Antibody Fv variants against a Jeotgalicoccus CYTH domain protein

Target, a CYTH domain protein from Jeotgalicoccus: MFEKEIEFKNLLTENEYGKIQNDHFPRVKPMHLTNYYIDNDELQLIGNLLMLRIRVEDSRQLMTVKIPDEQHVVYEYSGVTDISLTEGVRIDEESIPENIREQLTKRGIPVNNLAIQGSLITERLEKPSHSGLLVLDKSSYLGTADYELEFEAPDVGTGKSEFAQILNKYGIVRREEIVKSARFYNLLKQQKGVN

Starting Fv, numbered sequentially along each chain: VH: EVQLVQSGAEVKKPGESLKISCKGSGYISFNISIGWVRQMPGKGLEWMGIINIFNSKARYSPSFQGQVTISADKSITTAYLQWSSLKASDTAMYYCARTGTGSFSRTLMLWGQGTLVTVSS VL: DIVMTQTPLSSPVTLGQPASISCRSSQSVENKYGNIYLSWLQQRPGQPPRLLIYEEIFRASGVPDRFSGSGAGTDFTLKISRVEAEDVGVYYCMQSRHFPYTFGGGTKVEIK

Structure prediction before any mutation:
């Protein structure tokens, strides 16, 4: 499966998260998403701008590689898998969907030394808007938690305008976008004493 | 907190070599690039080039191609700017700046404090 | 190379009054998706540059709301709604659509 996503993201304080939750999601039931991040010990995927993960939904495992193109534009390749999610377990290269393996191979990334590096749990609230999808996330990983607002848009111009309006409404400072996988791997490196 | 810390001021003579550094700390130590910017005394900003810290691939502004070497050591999240033979005209302030991650690789999100290089007889 | 032309060269302003800085690019700085690779930088006296505005309109973290960016086509504007003493410095526009990245010549903002 192949998708193009256009998304805007902003980290939030806990207070900002609460305000948006109360205003936009007062009766929305959160989804619970578990993401298992996959890379080799050299972190060659994240180092080449790739995020590889398995997301578990309703007992189904969906492996996805995200490949950024331009600002706010991300390409996704996905496939169903059935593999061990135990941390540190090596991924059988034949279990990697071919569309994903193709993207890794053409970038010279070995597929025989990939392993589960850990997990990130997200409580996600979603609400359709007129022009896109408003998403509010609380993510927990490696003994910490953070909060994030996302907006999935049909195009960059609409996304830029609507996202700026939402931030302004709540007095939220535009913060550098740091994707969940980068936040995860940065903390993982700190905890292992690498650097 | 993420920071960029540059090596200290240098006083050199023409013909000498020099290597200055820009060290990043905090997260986003991988999959970022470090750009170098020159500011001559009393002048504006000039783009020199950029290096991806992870893969050590550098690109140079045409004006600086062959004039300097940009390199990196990903194990310590450090970029370097090097001259093999300094000229008096190399006297300037040199800034490093890091990009954002992923699709934000074209925005200079954070700047170092600068390194003053003085080249005089 | 894309030429970034800033006006004015110098902008003396009475404290509390607005300032407006223009920047024109010699070519489009927009990609095929509509992303605008235009940033504004501030360099206070004796300090390194810092990011003020990116993607034409977004204020970076820690930048007060008296700073705003706008643009149309190849013409871009930075506005300071009420100039404060700490706003003294040189302001640069920068494009990062096409390599090499290029800066405008700078606009010095100072208090009358």
């Amino acid at each position: 499966m192949f998708e193009k996503e256009i998304e805007f993201k902003n980290l939030l304080t806990e207070n900002e998260y609460g305000k948006i939750q109360n205003d936009h999601f007062p009766r929305v039931k959160p989804m619970h998403l578990t993401n298992y991040y996959i890379d080799n010990d050299e972190l060659q995927l994240i180092g080449n701008l790739l995020m590889l993960r398995i997301r578990v939904e309703d007992s189904r495992q969906l492996m996805t590689v995200k490949i950024p193109d331009e600002q706010h534009v991300v390409y996704e390749y996905s496939g169903v898998t059935d593999i061990s999610l135990t941390e540190g377990v090596r991924i059988d290269e034949e279990s990697i969907p071919e569309n994903i393996r193709e993207q890794l191979t053409k970038r010279g990334i070995p597929v025989n030394n990939l392993a589960i590096q850990g997990s990130l749990i997200t409580e996600r609230l979603e609400k359709p808007s007129h022009s896109g999808l408003l998403v509010l996330d609380k993510s927990s990983y490696l003994g910490t938690a953070d909060y994030e607002l996302e907006f999935e848009a049909p195009d960059v111009g609409t996304g830029k305008s609507e996202f700026a309006q939402i931030l302004n409404k709540y007095g939220i400072v535009r913060r550098e976008e740091i994707v969940k996988s980068a936040r995860f791997y940065n903390l993982l490196k700190q905890q292992k004493g690498v650097n | 907190e993420v920071q960029l810390v540059q090596s200290g001021a240098e006083v050199k003579k023409p013909g000498e070599s020099l290597k200055i550094s820009c060290k990043g700390s905090g997260y986003i130590s991988f999959n970022i690039s470090i750009g170098w910017v020159r500011q001559m005394p009393g002048k504006g900003l000039e783009w020199m080039g950029i290096i991806n810290i992870f893969n050590s691939k550098a690109r140079y502004s045409p004006s600086f191609q062959g004039q300097v070497t940009i390199s990196a050591d990903k194990s310590i999240t450090t970029a370097y700017l090097q001259w093999s033979s300094l000229k008096a005209s190399d006297t300037a302030m040199y800034y490093c700046a890091r990009t954002g991650t992923g699709s934000f690789s074209r925005t200079l999100m954070l700047w170092g404090q600068g390194t003053l290089v003085t080249v005089s007889s | 190379d894309i030429v970034m032309t800033q006006t004015p060269l110098s902008s003396p302003v009475t404290l509390g009054q607005p300032a407006s800085i223009s920047c024109r690019s010699s070519q489009s700085v927009e990609n095929k998706y509509g992303n605008i690779y235009l940033s504004w930088l501030q360099q206070r006296p004796g300090q390194p540059p810092r990011l003020l505005i990116y993607e034409e309109i977004f204020r970076a973290s820690g930048v007060p709301d008296r700073f705003s960016g706008s643009g149309a086509g190849t013409d871009f504007t930075l506005k300071i709604s009420r100039v404060e003493a700490e706003d003294v410095g040189v302001y640069y526009c920068m494009q990062s659509r096409h390599f090499p990245y290029t800066f405008g010549g700078g606009t010095k903002v100072e208090i009358k």

Nothing here is measured: the structures and the effects on binding are all computed predictions.

1. What does heavy-chain F104H + light-chain F58W do to the starting design? Result: The pair is predicted to boost binding. Heavy-chain Phe104 lies against target Gln71, His72 and Glu177, whereas histidine sits against Glu176 and Glu177 and hydrogen-bonds to the Glu177 backbone. In CDR-L2, the larger tryptophan keeps the contacts with target Lys160, Ala164 and Arg174 and also reaches Phe8 and Phe163. Either the new hydrogen bond or the wider aromatic contact could account for the gain. This mutant becomes the template.

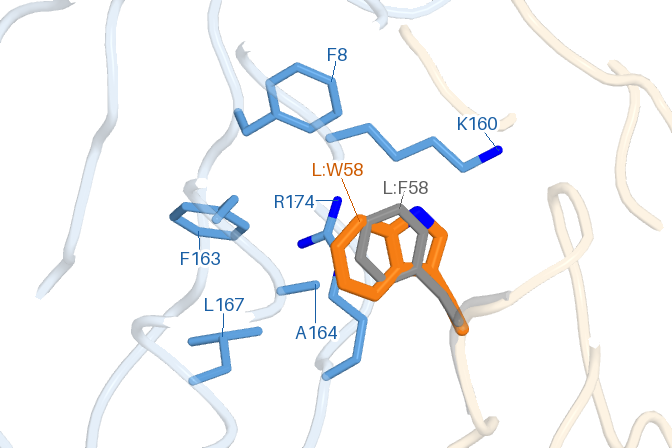
Light-chain F58W near target Phe8, Lys160, Phe163 and Arg174, with the old side chain gray, the new one orange and target residues blue. These views use one predicted model apiece and draw its polar contacts as dashes; the discussion ignores those that don't recur across predictions.

2. How does light-chain E55L fare? Result: It is predicted to diminish binding sharply. This CDR-L2 glutamate touches target Gln71 and hydrogen-bonds to His72, while its backbone bonds to Lys160. Leucine keeps only the Gln71 contact. The site seems to need a polar partner for the target histidine, and new heavy-chain bonds to target Glu70 and Glu176 do not make up the difference. The template keeps glutamate.

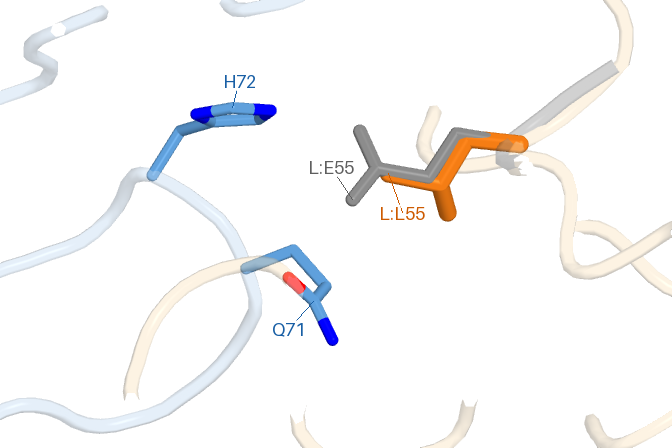
Light-chain E55L beside target Gln71 and His72.

3. What follows from heavy-chain F54Y + light-chain Y33F? Result: Predicted binding is about the same. Heavy-chain residue 54 rests against target Gly47 with either ring. Without its hydroxyl, light-chain residue 33 loses hydrogen bonds to target Asp69 and Tyr75, and it leaves Glu70 while staying against Val73. Those bonds may contribute little, or their loss may be offset, for instance by heavy-chain Phe30 now reaching target Ala182. Neither change is kept.

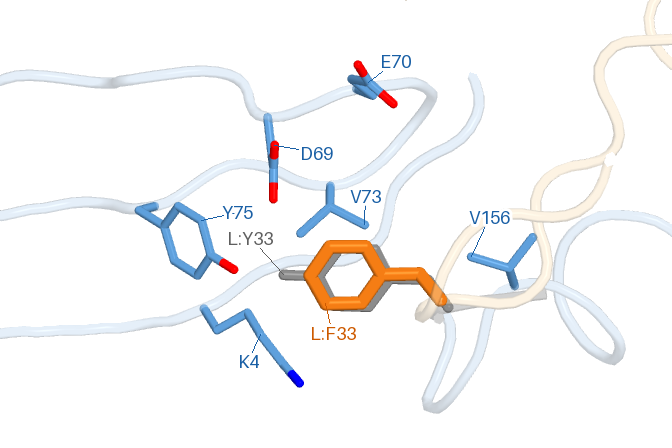
Light-chain Y33F among target Asp69, Glu70, Val73 and Tyr75.

4. What is the effect of heavy-chain S29L? Result: This change is predicted to boost binding. The CDR-H1 serine only grazes target Lys189, and leucine instead brushes Glu176 and Ile178. Next door, heavy-chain Phe30 gains contact with target Ala182. A nonpolar side chain near Ile178 may help seat the loop, though such light contacts explain the gain only in part. The mutant is the new template.

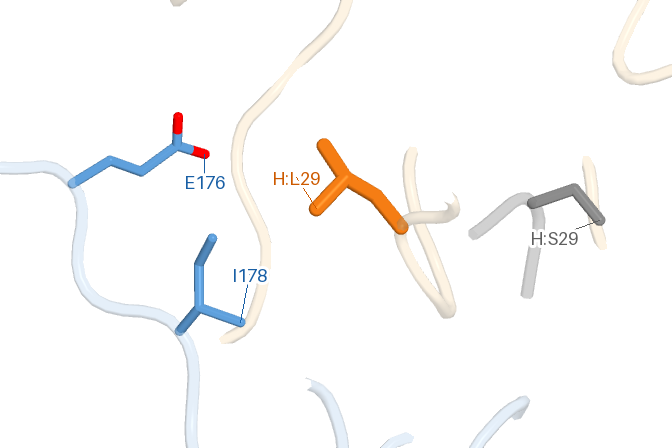
Heavy-chain S29L near target Glu176 and Ile178, with the old binder laid onto the new pose.

5. What happens with heavy-chain G26H + F54T + S103K? Result: Together they are predicted to diminish binding greatly. In CDR-H3, Ser103 touches target Gln71 and His72 and hydrogen-bonds to Glu177. Lysine forms a salt bridge with Glu177 and bonds to the target Glu7 backbone, but brings its positive charge close to Arg174. Heavy-chain His26 skims target Gln190, and residue 54 trades target Gly47 for Leu49. The pose shifts, and heavy-chain His104 loses its Glu176 contact and its bond to the Glu177 backbone. Charge repulsion is a plausible cause, but no single change can be blamed. The template stands.

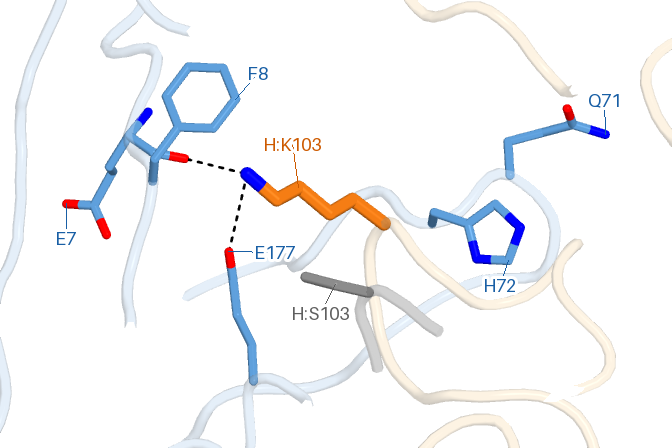
Heavy-chain S103K with target Glu7, Gln71, His72 and Glu177.

6. How does heavy-chain T107V + M109I + light-chain K32R compare with the template? Result: The mutant is predicted to diminish binding. Heavy-chain residue 107 has no lasting target contact in either form, and residue 109 meets target Glu176 as either methionine or isoleucine. Light-chain Arg32 adds a salt bridge to target Asp69, while heavy-chain Phe30 loses target Ala182. These contacts do not clearly explain the decline, and the changes are dropped.

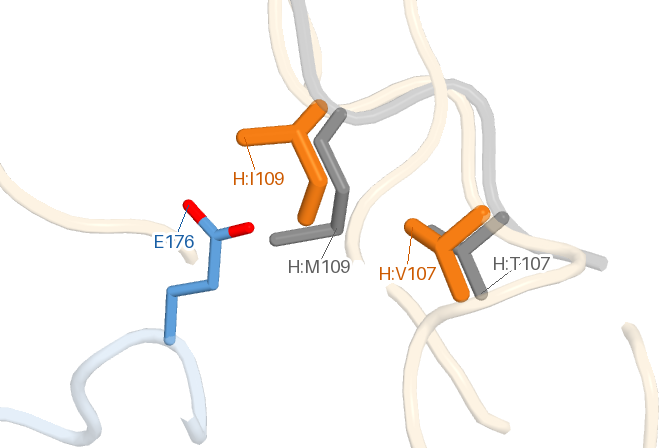
Heavy-chain T107V + M109I, shown with target Glu176.

7. What about heavy-chain R98Y + light-chain N31K + Y33W? Result: This combination is predicted to diminish binding markedly. Heavy-chain Arg98 forms a salt bridge with target Glu176, which tyrosine replaces with a hydrogen bond. Light-chain residue 31 makes the opposite exchange at target Glu70. Light-chain Trp33 gives up the tyrosine's bonds to target Asp69 and Tyr75 and picks up Ile6 and Val156. The lost charge pair or the bulkier ring may be responsible, but the effects cannot be separated. The template is unchanged.

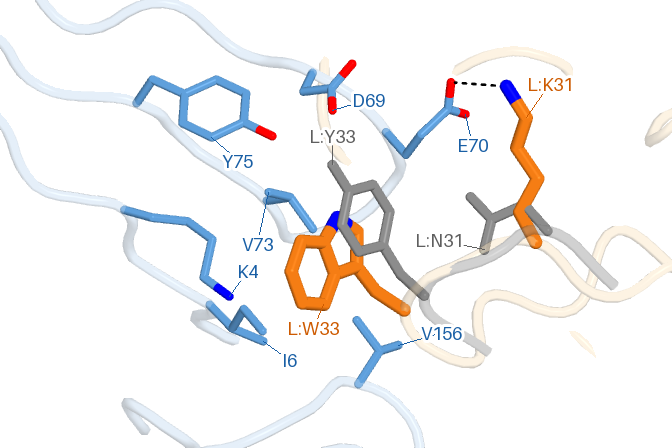
Light-chain N31K + Y33W near target Ile6, Asp69, Glu70, Tyr75 and Val156.

8. What comes of heavy-chain S103N + light-chain N31K + S61Y? Result: These changes are predicted to boost binding. Heavy-chain Asn103 keeps the hydrogen bond to target Glu177 and adds bonds to the side chain and backbone of His72, as suits an amide that can both donate and accept. Light-chain Lys31 turns a hydrogen bond with target Glu70 into a salt bridge, and light-chain Tyr61 settles against target Val173, which serine hardly reaches. Heavy-chain Ser105 and Arg106 also gain contacts with Glu70, although light-chain Tyr33 loses its bond to target Asp69. No change earns the credit alone, but the presence of N31K here suggests it is not the main problem in mutant 7. All three enter the template.

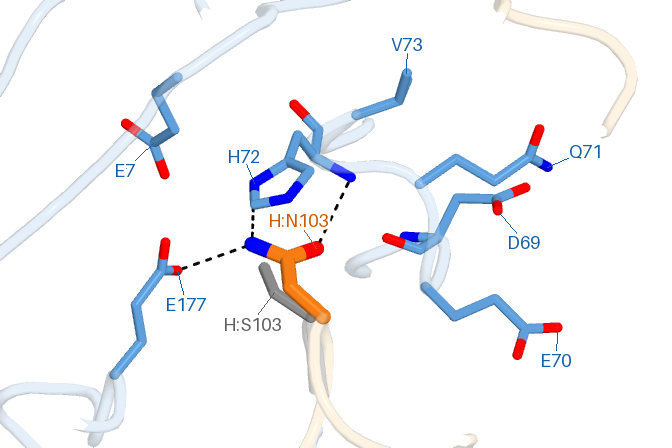
Heavy-chain S103N among target Glu70, Gln71, His72 and Glu177.

9. What does light-chain I36Q do? Result: It is predicted to diminish binding steeply. Both side chains make only glancing contact with target Lys160, so direct contacts explain little. Elsewhere, heavy-chain Ser105 and Arg106 lose their hydrogen bond and salt bridge to target Glu70. The isoleucine may support the arrangement of the binding loops in a way that polar glutamine cannot. It stays in the template.

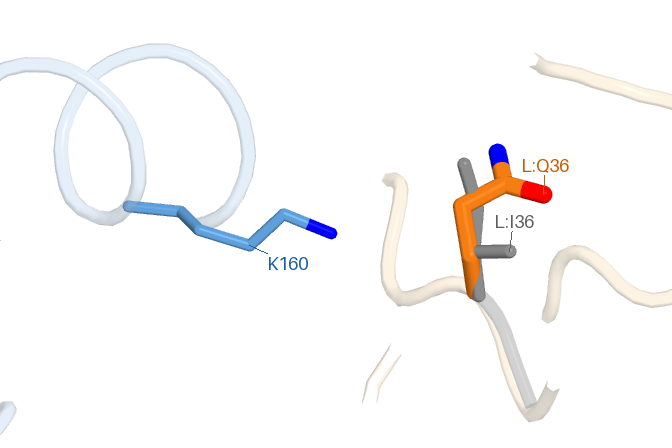
Light-chain I36Q beside target Lys160.

10. How does the template respond to light-chain N35R? Result: Arginine here is predicted to diminish binding severely. The CDR-L1 asparagine rests against target Gln71. The mutant cannot be placed reliably on the target, so its contacts are unknown. A long, charged side chain may not fit where the compact amide sits, and asparagine is retained.

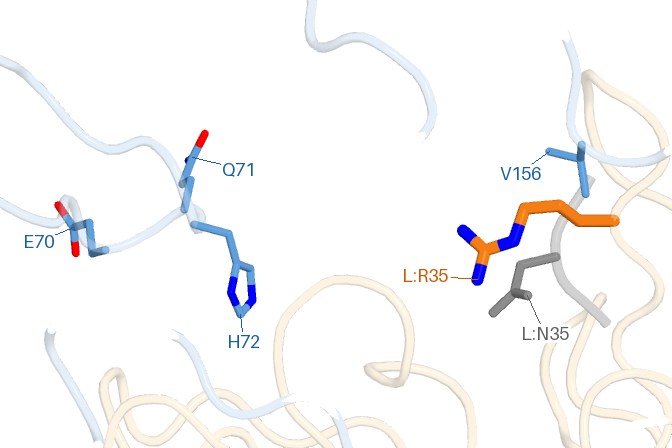
Light-chain N35R with target Glu70, Gln71, His72 and Val156.

11. Where does heavy-chain Y27T lead? Result: The change is predicted to diminish binding. The CDR-H1 tyrosine lies against Asn186 in a target helix and hydrogen-bonds to it. Threonine only brushes Asn186 and nearby Gln190. It also carries a hydroxyl, but is probably too short to supply the same bond and surface. The template keeps tyrosine.

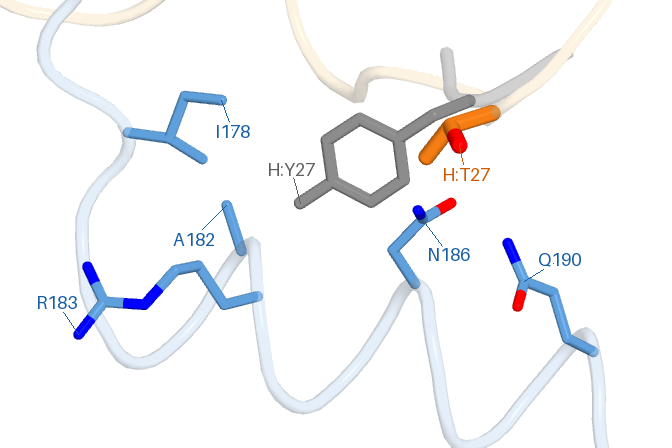
Heavy-chain Y27T near target Ala182, Asn186 and Gln190.

12. What is the outcome of heavy-chain G100Y + light-chain A60D? Result: The pair is predicted to diminish binding by a wide margin. Neither position grips the target before or after: heavy-chain Tyr100 just reaches target Gln71, and light-chain Asp60 grazes Arg174. However, heavy-chain Asn103 loses its bonds to target His72, and heavy-chain Phe30 leaves target Ala182. Replacing glycine with a large ring may reshape CDR-H3, though the aspartate could also contribute. Neither is carried forward.

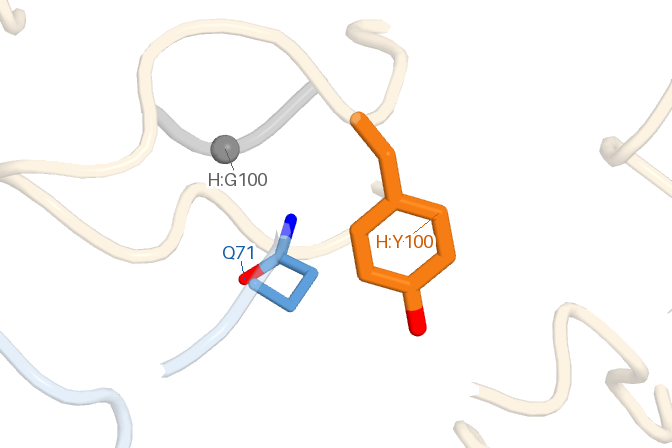
Heavy-chain G100Y near target Gln71, with the old binder laid onto the new pose.

13. How does heavy-chain F30V + R98H + light-chain Y33S turn out? Result: This set is predicted to diminish binding drastically. In the template, heavy-chain Phe30 nestles among target Leu43, Ile46, Ala182, Tyr185, Asn186 and Lys189. Heavy-chain Arg98 pairs with target Glu176, and light-chain Tyr33 engages target Gln71, Val73 and Tyr75. The mutant has no dependable modelled placement. Shrinking both rings and removing a full positive charge probably weakens several anchors at once, in unknown proportions. The template stays as it is.

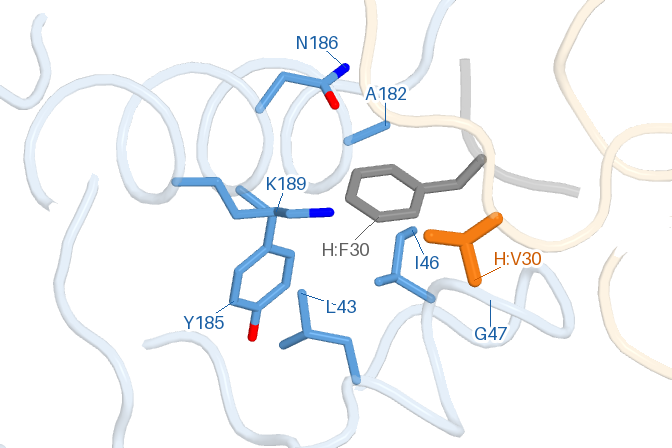
Heavy-chain F30V among target Leu43, Ile46, Ala182 and Tyr185, with the mutant laid onto the template's pose.

14. What happens with light-chain W58F? Result: Returning to phenylalanine is predicted to diminish binding. Both rings touch target Phe8, Lys160, Phe163, Ala164 and Arg174, but in the mutant heavy-chain Ser105 and Arg106 lose their hold on target Glu70. The larger ring may fill this patch better and steady the wider interface. This single change supports a role for tryptophan in mutant 1, and the template retains it.

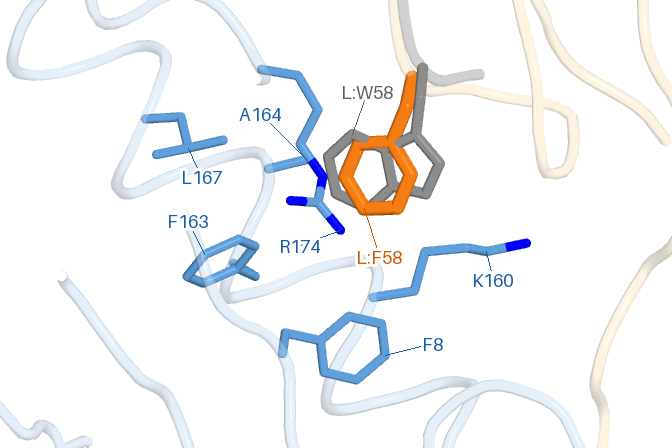
Light-chain W58F against target Phe8, Lys160, Phe163, Ala164 and Arg174.

The best design overall is mutant 8, which carries heavy-chain S29L + S103N + F104H and light-chain N31K + F58W + S61Y. Together these are predicted to boost binding greatly over the start, with a confidently modelled interface.

Its sequence: VH: EVQLVQSGAEVKKPGESLKISCKGSGYILFNISIGWVRQMPGKGLEWMGIINIFNSKARYSPSFQGQVTISADKSITTAYLQWSSLKASDTAMYYCARTGTGNHSRTLMLWGQGTLVTVSS VL: DIVMTQTPLSSPVTLGQPASISCRSSQSVEKKYGNIYLSWLQQRPGQPPRLLIYEEIWRAYGVPDRFSGSGAGTDFTLKISRVEAEDVGVYYCMQSRHFPYTFGGGTKVEIK

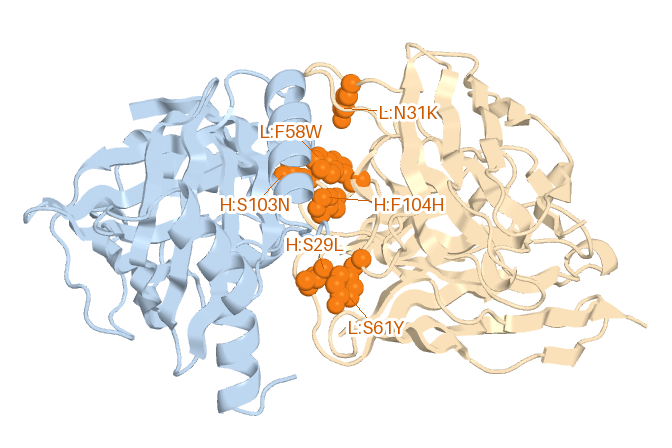
The whole final complex, with the target pale blue, the binder pale orange and side chains that differ from the start as orange spheres.

What does this target want from a binder? Against its helices, the predictions favor large aromatic side chains: heavy-chain Tyr27 at target Asn186 and light-chain Trp58 by target Phe163. Judging from its contacts, heavy-chain Phe30 belongs with them, and leucine is favored beside it at position 29.

The target's polar stretches appear to suit matched partners. Light-chain Glu55 and heavy-chain Asn103 hydrogen-bond to target His72, and heavy-chain His104 to the target Glu177 backbone. Heavy-chain Arg98 supplies positive charge at target Glu176, as heavy-chain Arg106 and light-chain Lys31 do at target Glu70. Of these, only Glu55 is tested alone.

The predictions disfavor leucine at light-chain 55, arginine at light-chain 35, glutamine at light-chain 36, and smaller side chains at heavy-chain 27 and light-chain 58. Less certainly, since the evidence comes from combined changes, they disfavor bulk at heavy-chain 100, lysine at heavy-chain 103, and the loss of heavy-chain Phe30 or Arg98.